Substitutions in a minibinder against a secretion system sorting domain protein

The target was a secretion system C-terminal sorting domain-containing protein, and the sequence used may represent a single domain of it.

Target sequence: MFAKIRSNTFIDALTLELMAPIQSSLKAILRDERGYECSRLETNIPQGDKTVTWKGLNDLPYGVYTLELFQGGDEMIMRLVKRI

Starting minibinder, 94 residues: MKKKIRKLLTVNWKGKTQTLTFEIHENKGKLILQIFDEYGELLFFLEGADVKESVSKVVSLFIWNIEDILKKKDIPRVRKVLVSLLKKYKKENN

Co-folded model of the target and the binder:
């Protein structure tokens, strides 16, 4: 595991906290309950940055989502809820 | 063949005191933590800890991901449960 989300609920953005402030690429995929990709973030993390803010999620329907994270061949999967 | 290991603990989760089921199992060499409410509804899912990692490190990583959802007083109690679950998981699946 290489990342944490501060809350398993969100409204319009997700904030990811990284375990180590190393330079890396990050891929994140958000899927709905049907497994369809709703949003994707692919970004390079500058050395020293521990936090990534993923904006632009306001228009997604309320409900349950799966967050898949990928960094350097490692992966992790989390459950999130978009609330009002 | 591989068994899921469960234990109950009463904690304050998102401001609500309730008895939760903490469950450890594995998918393709990655440990999974699931947490269910008293009605069996899935409240939390995290997959990503390598099954080959030490119990201490895996527990620390799981705690890091849930500590902001728990009351501070409950963190040591949950840590104990996760240690117990992981030790039992490794014993029963080795």

The site comprised the target's N-terminal loop from M1 to T9, residues E17 to M19, and a strand running from E75 to R79. In the starting model, binder strand 4 lay along that target strand, while binder helix 1 faced the N-terminal loop and the patch around M19. All structures and changes in binding came from computation, and none was measured. Each candidate was made from the best design so far, called the baseline, and compared with it.

1. Predicted binding of the target after W to Y at position 64 deteriorated sharply. In the baseline, this helix 1 tryptophan rested against target A3, K4, E17, L18 and M19 and made a backbone hydrogen bond with K4. The candidate could not be placed reliably on the target. Tyrosine is also aromatic, but its single ring probably could not fill the space occupied by the indole. W64 was kept.

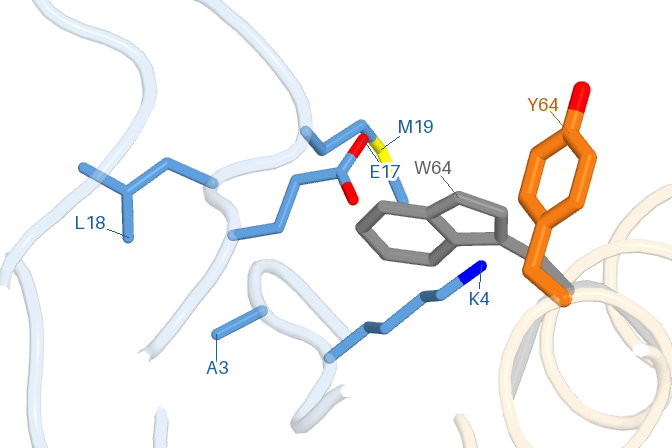
W to Y at position 64, overlaid on the baseline pose, with the old side chain gray, the new one orange, and target A3, K4, E17, L18 and M19 blue. Each close-up shows one of several predicted models, with close polar atoms joined by dashes; the description keeps to bonds found in a majority of the models.

2. Logged N to E at position 65. Predicted affinity for the target worsened greatly. Binder N65, on helix 1, had touched target K4, and with glutamate there the binding mode became uncertain. An acid beside a lysine might seem favorable, but the longer, charged side chain may have fitted poorly in this part of the interface. The baseline stood.

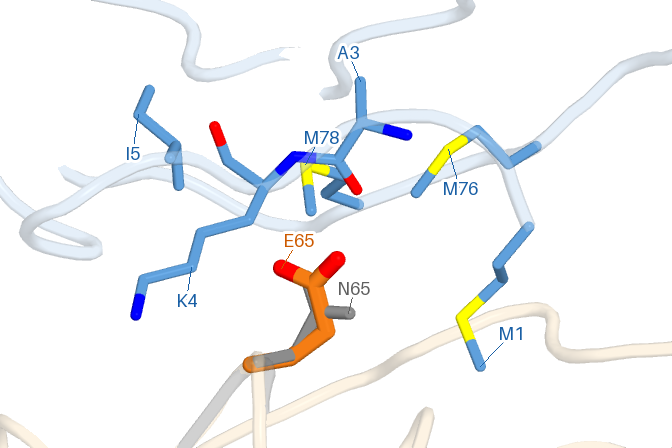
N to E at position 65, overlaid on the baseline pose near target M1, A3, K4, I5, M76 and M78.

3. Computed affinity following E to P at position 47 turned out far lower. Binder E47, in strand 4, had lain against target I77 and shared a backbone-to-backbone hydrogen bond with it. The candidate gave no dependable complex. Proline lacks an amide hydrogen and restricts the backbone, so it probably disrupted the pairing of the two strands. E47 stayed.

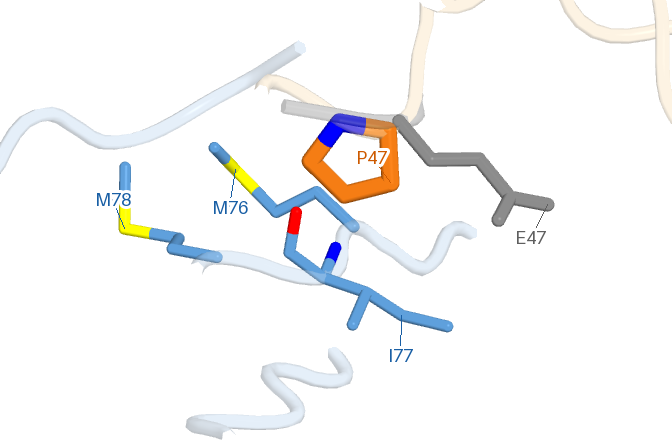
E to P at position 47, overlaid on the baseline pose beside target M76, I77 and M78.

4. Checked K to Y at position 30 in silico; it looked like a major downgrade. Binder K30 sat in strand 3 and had no consistent contact with the target, yet the tyrosine candidate lacked a well-defined binding mode. The contacts did not explain this result, and the substitution was dropped.

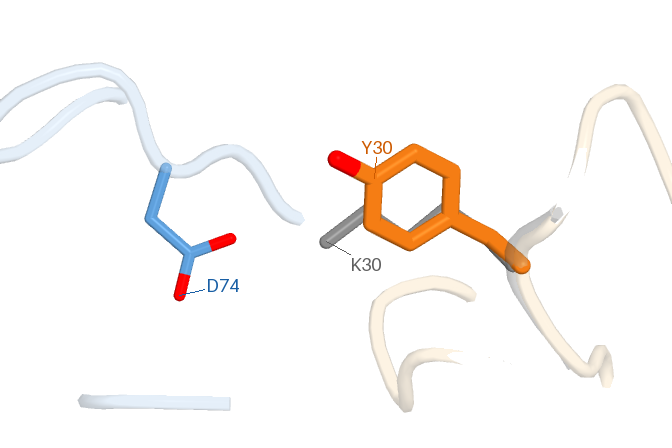
K to Y at position 30, overlaid on the baseline pose with target D74.

5. When K to E at position 14 was introduced, the modelled complex was about as tight as before. The binder's loop lysine had hydrogen-bonded to target N8, whereas glutamate bonded to S7 and T9 and leaned on T9. Binder L43 also gained a backbone hydrogen bond to target R79, and binder I69 met target S7. The new contacts apparently did no more than replace the old one, so K14 was retained.

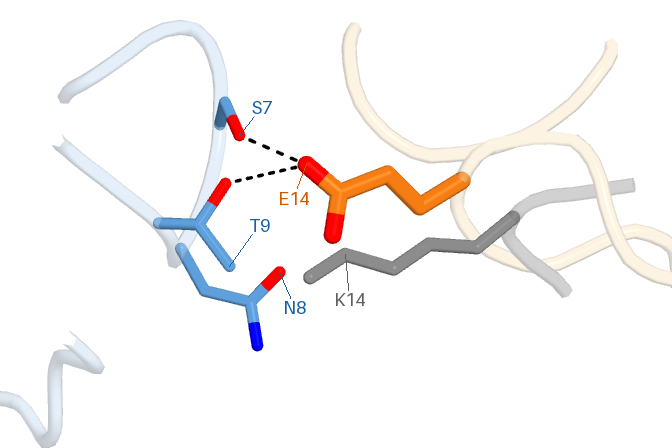
K to E at position 14, with target S7, N8 and T9.

6. The candidate combining L to V at position 43 with D to A at position 68 was predicted to bind much worse. Binder L43, in strand 4, had made a backbone hydrogen bond with target N8, and binder D68, in helix 1, had formed a salt bridge with target K4. No trustworthy arrangement emerged for the pair. Loss of the charge and a new beta branch on the strand were both plausible causes, but this candidate could not separate them. Neither was kept.

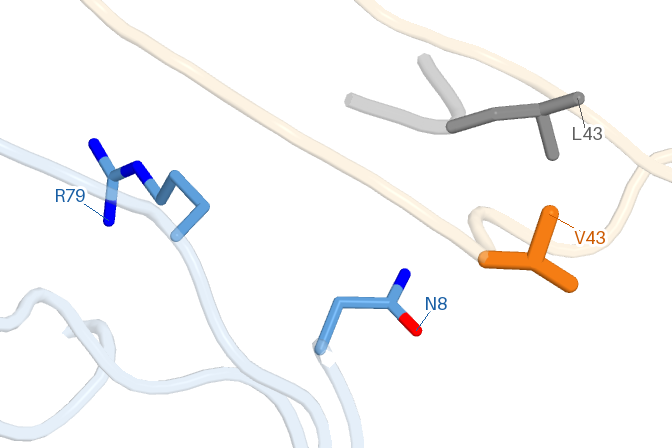
L to V at position 43, with target N8 and R79.

7. Modelled binding after W to E at position 64 deteriorated severely. The binder's tryptophan had spanned target A3, K4 and E17 to M19, and without it the model did not settle on a complex. Glutamate offered much less nonpolar surface and would have put a charge against a largely hydrophobic patch, which probably accounted for the loss. The baseline was unchanged.

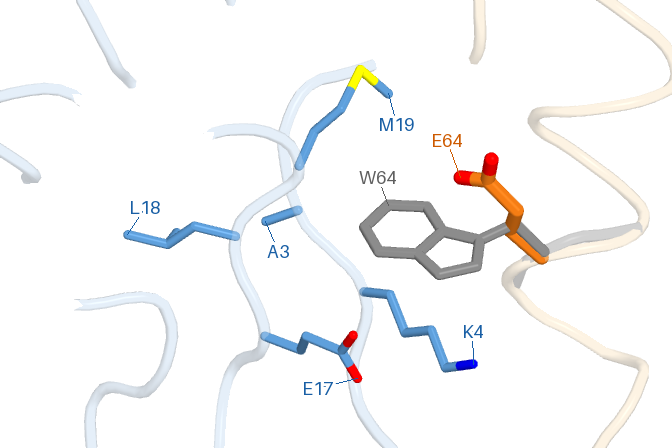
W to E at position 64, overlaid on the baseline pose among target A3, K4, E17, L18 and M19.

8. Logged D to G at position 68. Computed affinity for the target worsened. Glycine removed the binder carboxylate that had paired with target K4, and the candidate's placement was uncertain. Glycine can also loosen a helix. Alanine, which favors helices, had fared badly too in candidate 6, so the lost salt bridge was a reasonable shared explanation, although that candidate carried a second substitution. D68 remained.

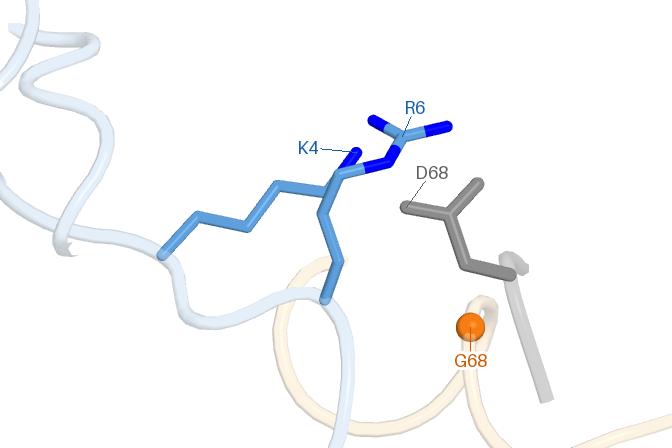
D to G at position 68, with target K4 and R6.

9. Predicted affinity following L to E at position 42 turned out far higher. The leucine, in the binder loop just before strand 4, had rested against target R79 and made a backbone hydrogen bond with it. Glutamate formed a salt bridge with the same arginine instead. Meeting the positive guanidinium group with a carboxylate probably suited this spot better than offering it a hydrocarbon. This candidate became the baseline.

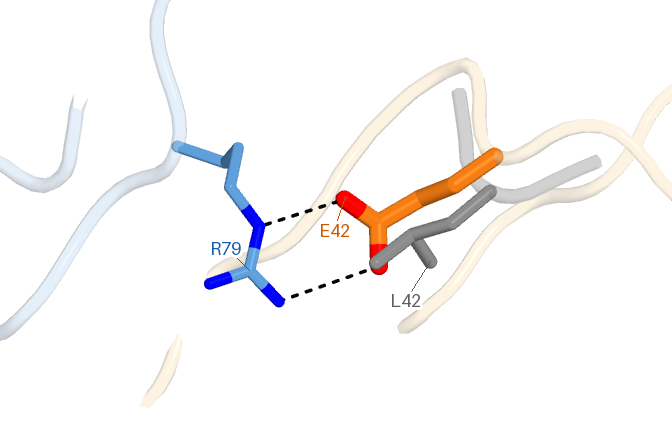
L to E at position 42, with target R79.

10. Checked L to V at position 46 in silico; it looked like an upgrade. On binder strand 4, both side chains nestled against target M1 and M78. Elsewhere, binder D68 gained contact with target R6, while binder W64 lost target E17 and binder N65 lost target K4. Valine is compact and favors strand geometry, so it may have fitted the two methionines more easily, though the contacts alone did not establish this. V46 was carried forward with E42.

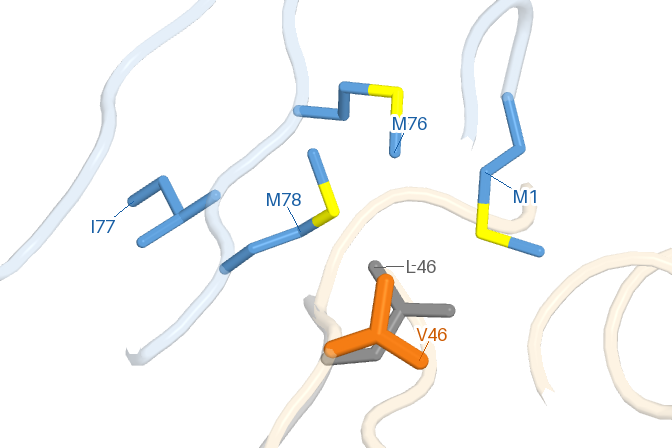
L to V at position 46, with target M1, M76, I77 and M78.

11. When F to G at position 62 was introduced, the predicted complex was weaker. The phenylalanine on binder helix 1 had pressed against target M1, which glycine only grazed. Aromatic rings pair well with methionine, and removing this one probably left M1 less covered, perhaps also making the helix more flexible. F62 was kept.

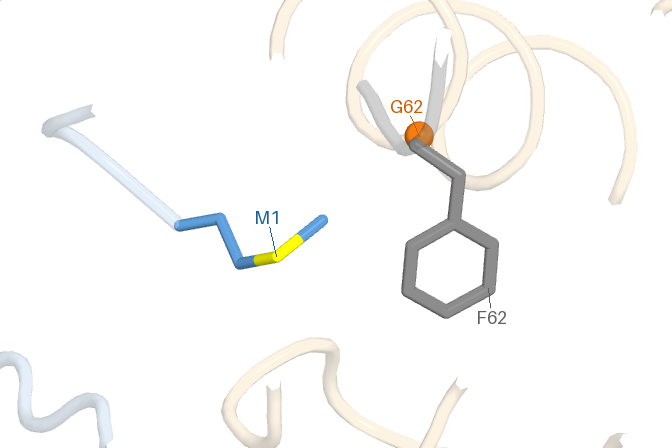
F to G at position 62, with target M1.

12. The candidate with E to D at position 53 and I to F at position 69 was predicted to bind better. Binder loop position 53 had no persistent target contact with either acid. On helix 1, I69 had only brushed target R6 and N8, whereas F69 lay against R6 and S7. Binder D68 meanwhile lost its packing and salt bridge with target R6. The ring's greater reach offered a plausible explanation, but neither substitution was tested alone. Both entered the baseline.

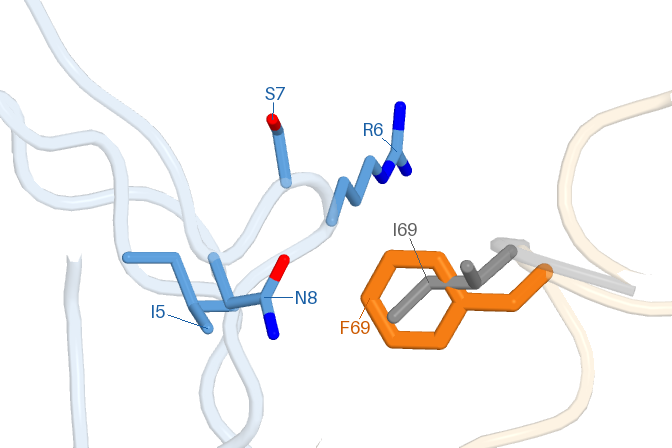
I to F at position 69, with target I5, R6, S7 and N8.

13. Computed binding after L to Y at position 61 deteriorated. This binder helix 1 position contacted target M1 and M19 with either side chain, and binder W64 even regained target E17. No lost contact accounted for the decline. A bulkier ring with a polar hydroxyl may simply have suited the two methionines less well than leucine, which was retained.

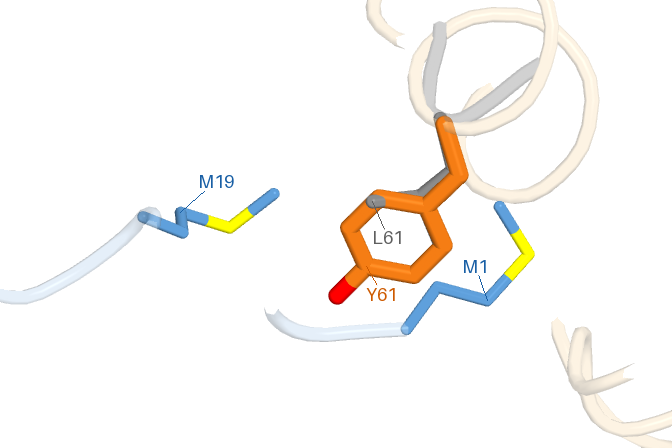
L to Y at position 61, with target M1 and M19.

14. Logged W to I at position 64. Predicted affinity for the target worsened. In this baseline, binder W64 covered target F2, A3, K4, L18 and M19 and still made its backbone hydrogen bond with K4. Isoleucine reached only M19, and binder L61 lost its own contact with that residue. Hydrophobic character alone seemed insufficient without the breadth of the indole. The substitution was set aside.

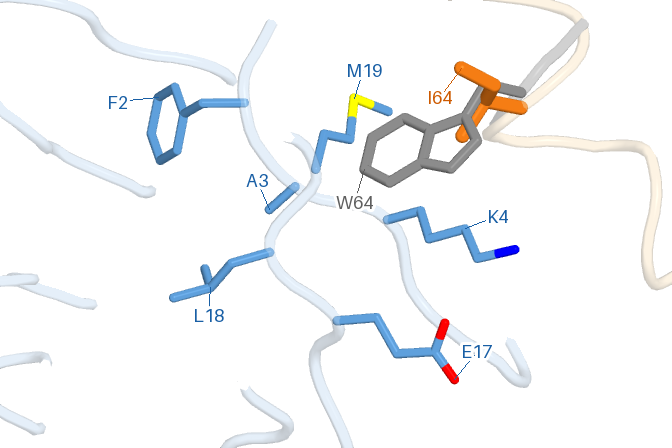
W to I at position 64, with target F2, A3, K4, E17, L18 and M19.

15. Modelled affinity following V to Y at position 46 turned out much lower. Tyrosine kept the binder's contacts with target M1 and M78 and added M76, while binder W64 picked up target E17. Touching more residues therefore brought no predicted benefit. Together with the earlier advantage of valine over leucine, this suggested a confined space among the methionines that larger side chains crowded. V46 stayed.

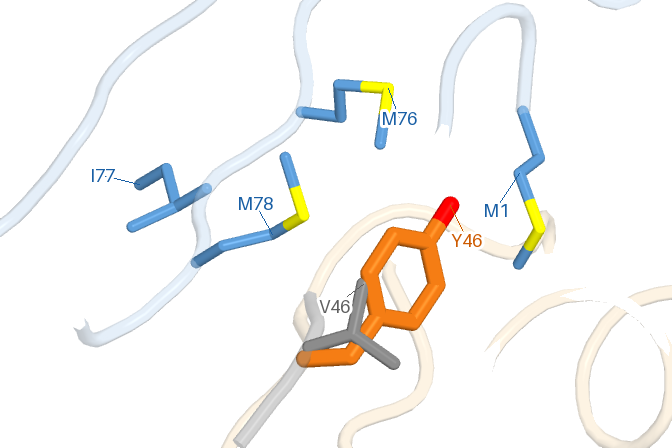
V to Y at position 46, with target M1, M76, I77 and M78.

16. Checked W to E at position 64 in silico, this time on the updated baseline; it looked like a downgrade. Of the tryptophan's target partners, glutamate retained only M19. The effect spread, as binder V46 lost target M78 and binder L61 lost target M19. The penalty was less severe than in candidate 7, possibly because the substitutions adopted since then helped hold the complex together. W64 was again kept.

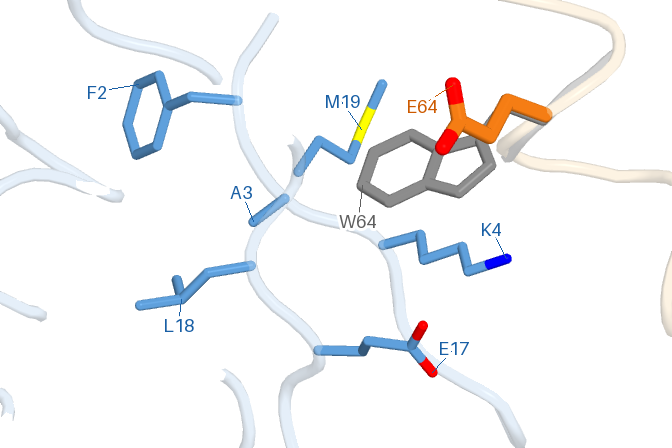
W to E at position 64, with target F2, A3, K4, E17, L18 and M19.

17. When E to A at position 42 and E to D at position 47 were introduced together, the computed complex was far weaker. Binder E42 had both lain against target R79 and formed a salt bridge with it, while binder E47 had paired with the backbone of target I77. The candidate had no reliable placement. Alanine removed the charge, and aspartate is less suited to strands than glutamate, so either or both could have been responsible. Neither was adopted.

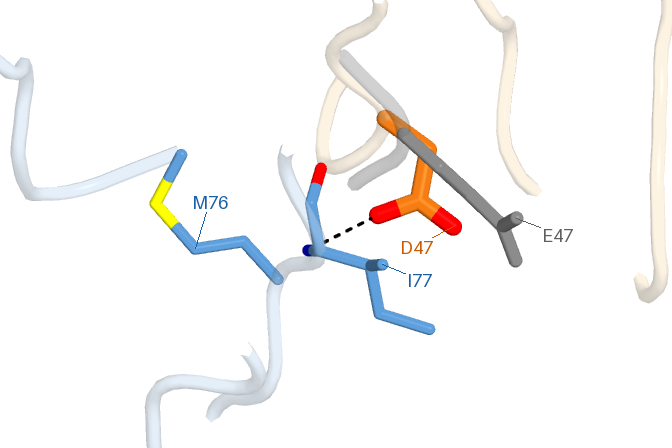
E to D at position 47, with target M76 and I77.

18. The candidate with F to K at position 45 was predicted to bind much worse. Binder F45, in strand 4, had stretched across target I77, M78 and R79. Lysine preserved the backbone pairing and contact with R79 but lost I77 and M78, and a new backbone hydrogen bond from binder E42 to R79 did not compensate. The likely costs were lost nonpolar coverage and a positive charge beside the arginine. F45 was retained.

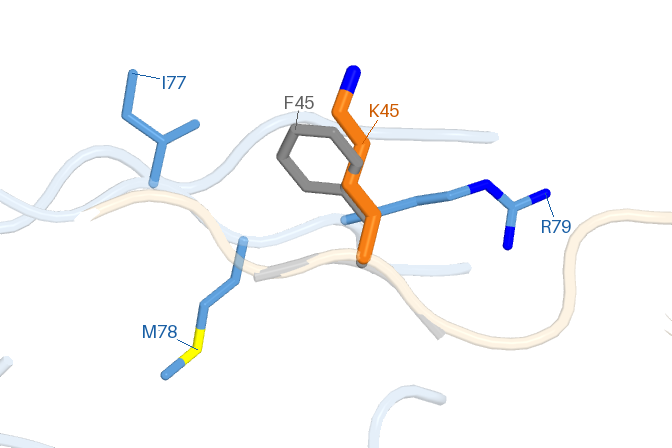
F to K at position 45, with target I77, M78 and R79.

The best design overall was candidate 12, which was predicted to bind far better than the start. It carried L to E at position 42, L to V at position 46, E to D at position 53 and I to F at position 69, and its interface was modelled with confidence.

Final sequence: MKKKIRKLLTVNWKGKTQTLTFEIHENKGKLILQIFDEYGEELFFVEGADVKDSVSKVVSLFIWNIEDFLKKKDIPRVRKVLVSLLKKYKKENN

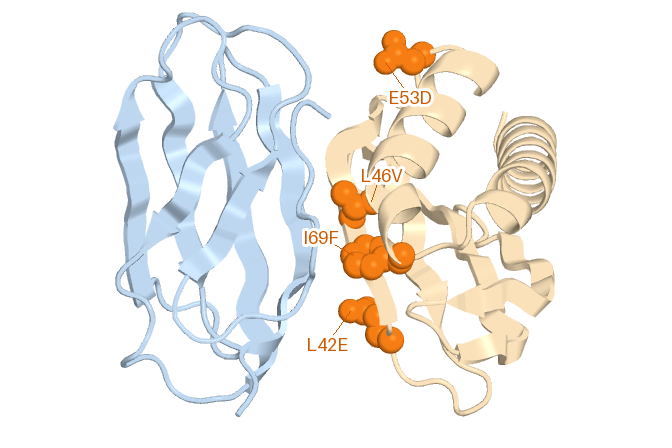
The whole final complex, with the target pale blue, the binder pale orange, and side chains that differ from the start as orange spheres.

Along the target strand, the predictions favored a binder strand paired through the backbones of positions 45 and 47 to target R79 and I77. The preferred side chains were an acid at 42 for target R79, phenylalanine at 45 across I77 to R79, and a compact valine at 46 against M1 and M78. They disfavored lysine at 45, a bulky ring at 46 and proline at 47.

On binder helix 1, the predictions favored tryptophan at 64, bridging the target's N-terminal loop and L18 and M19, where tyrosine, isoleucine and glutamate all fell short. Around it they favored leucine at 61 and phenylalanine at 62 against target M1, neutral asparagine at 65, which in the final model bonded to the backbone of target A3, and an acid at 68 joining binder E67 at target K4. Phenylalanine at 69, against target R6 and S7, was supported only as part of a pair. The helix substitutions to avoid, by these predictions, were tyrosine at 61, glycine at 62 or 68, glutamate at 65, and smaller side chains at 64.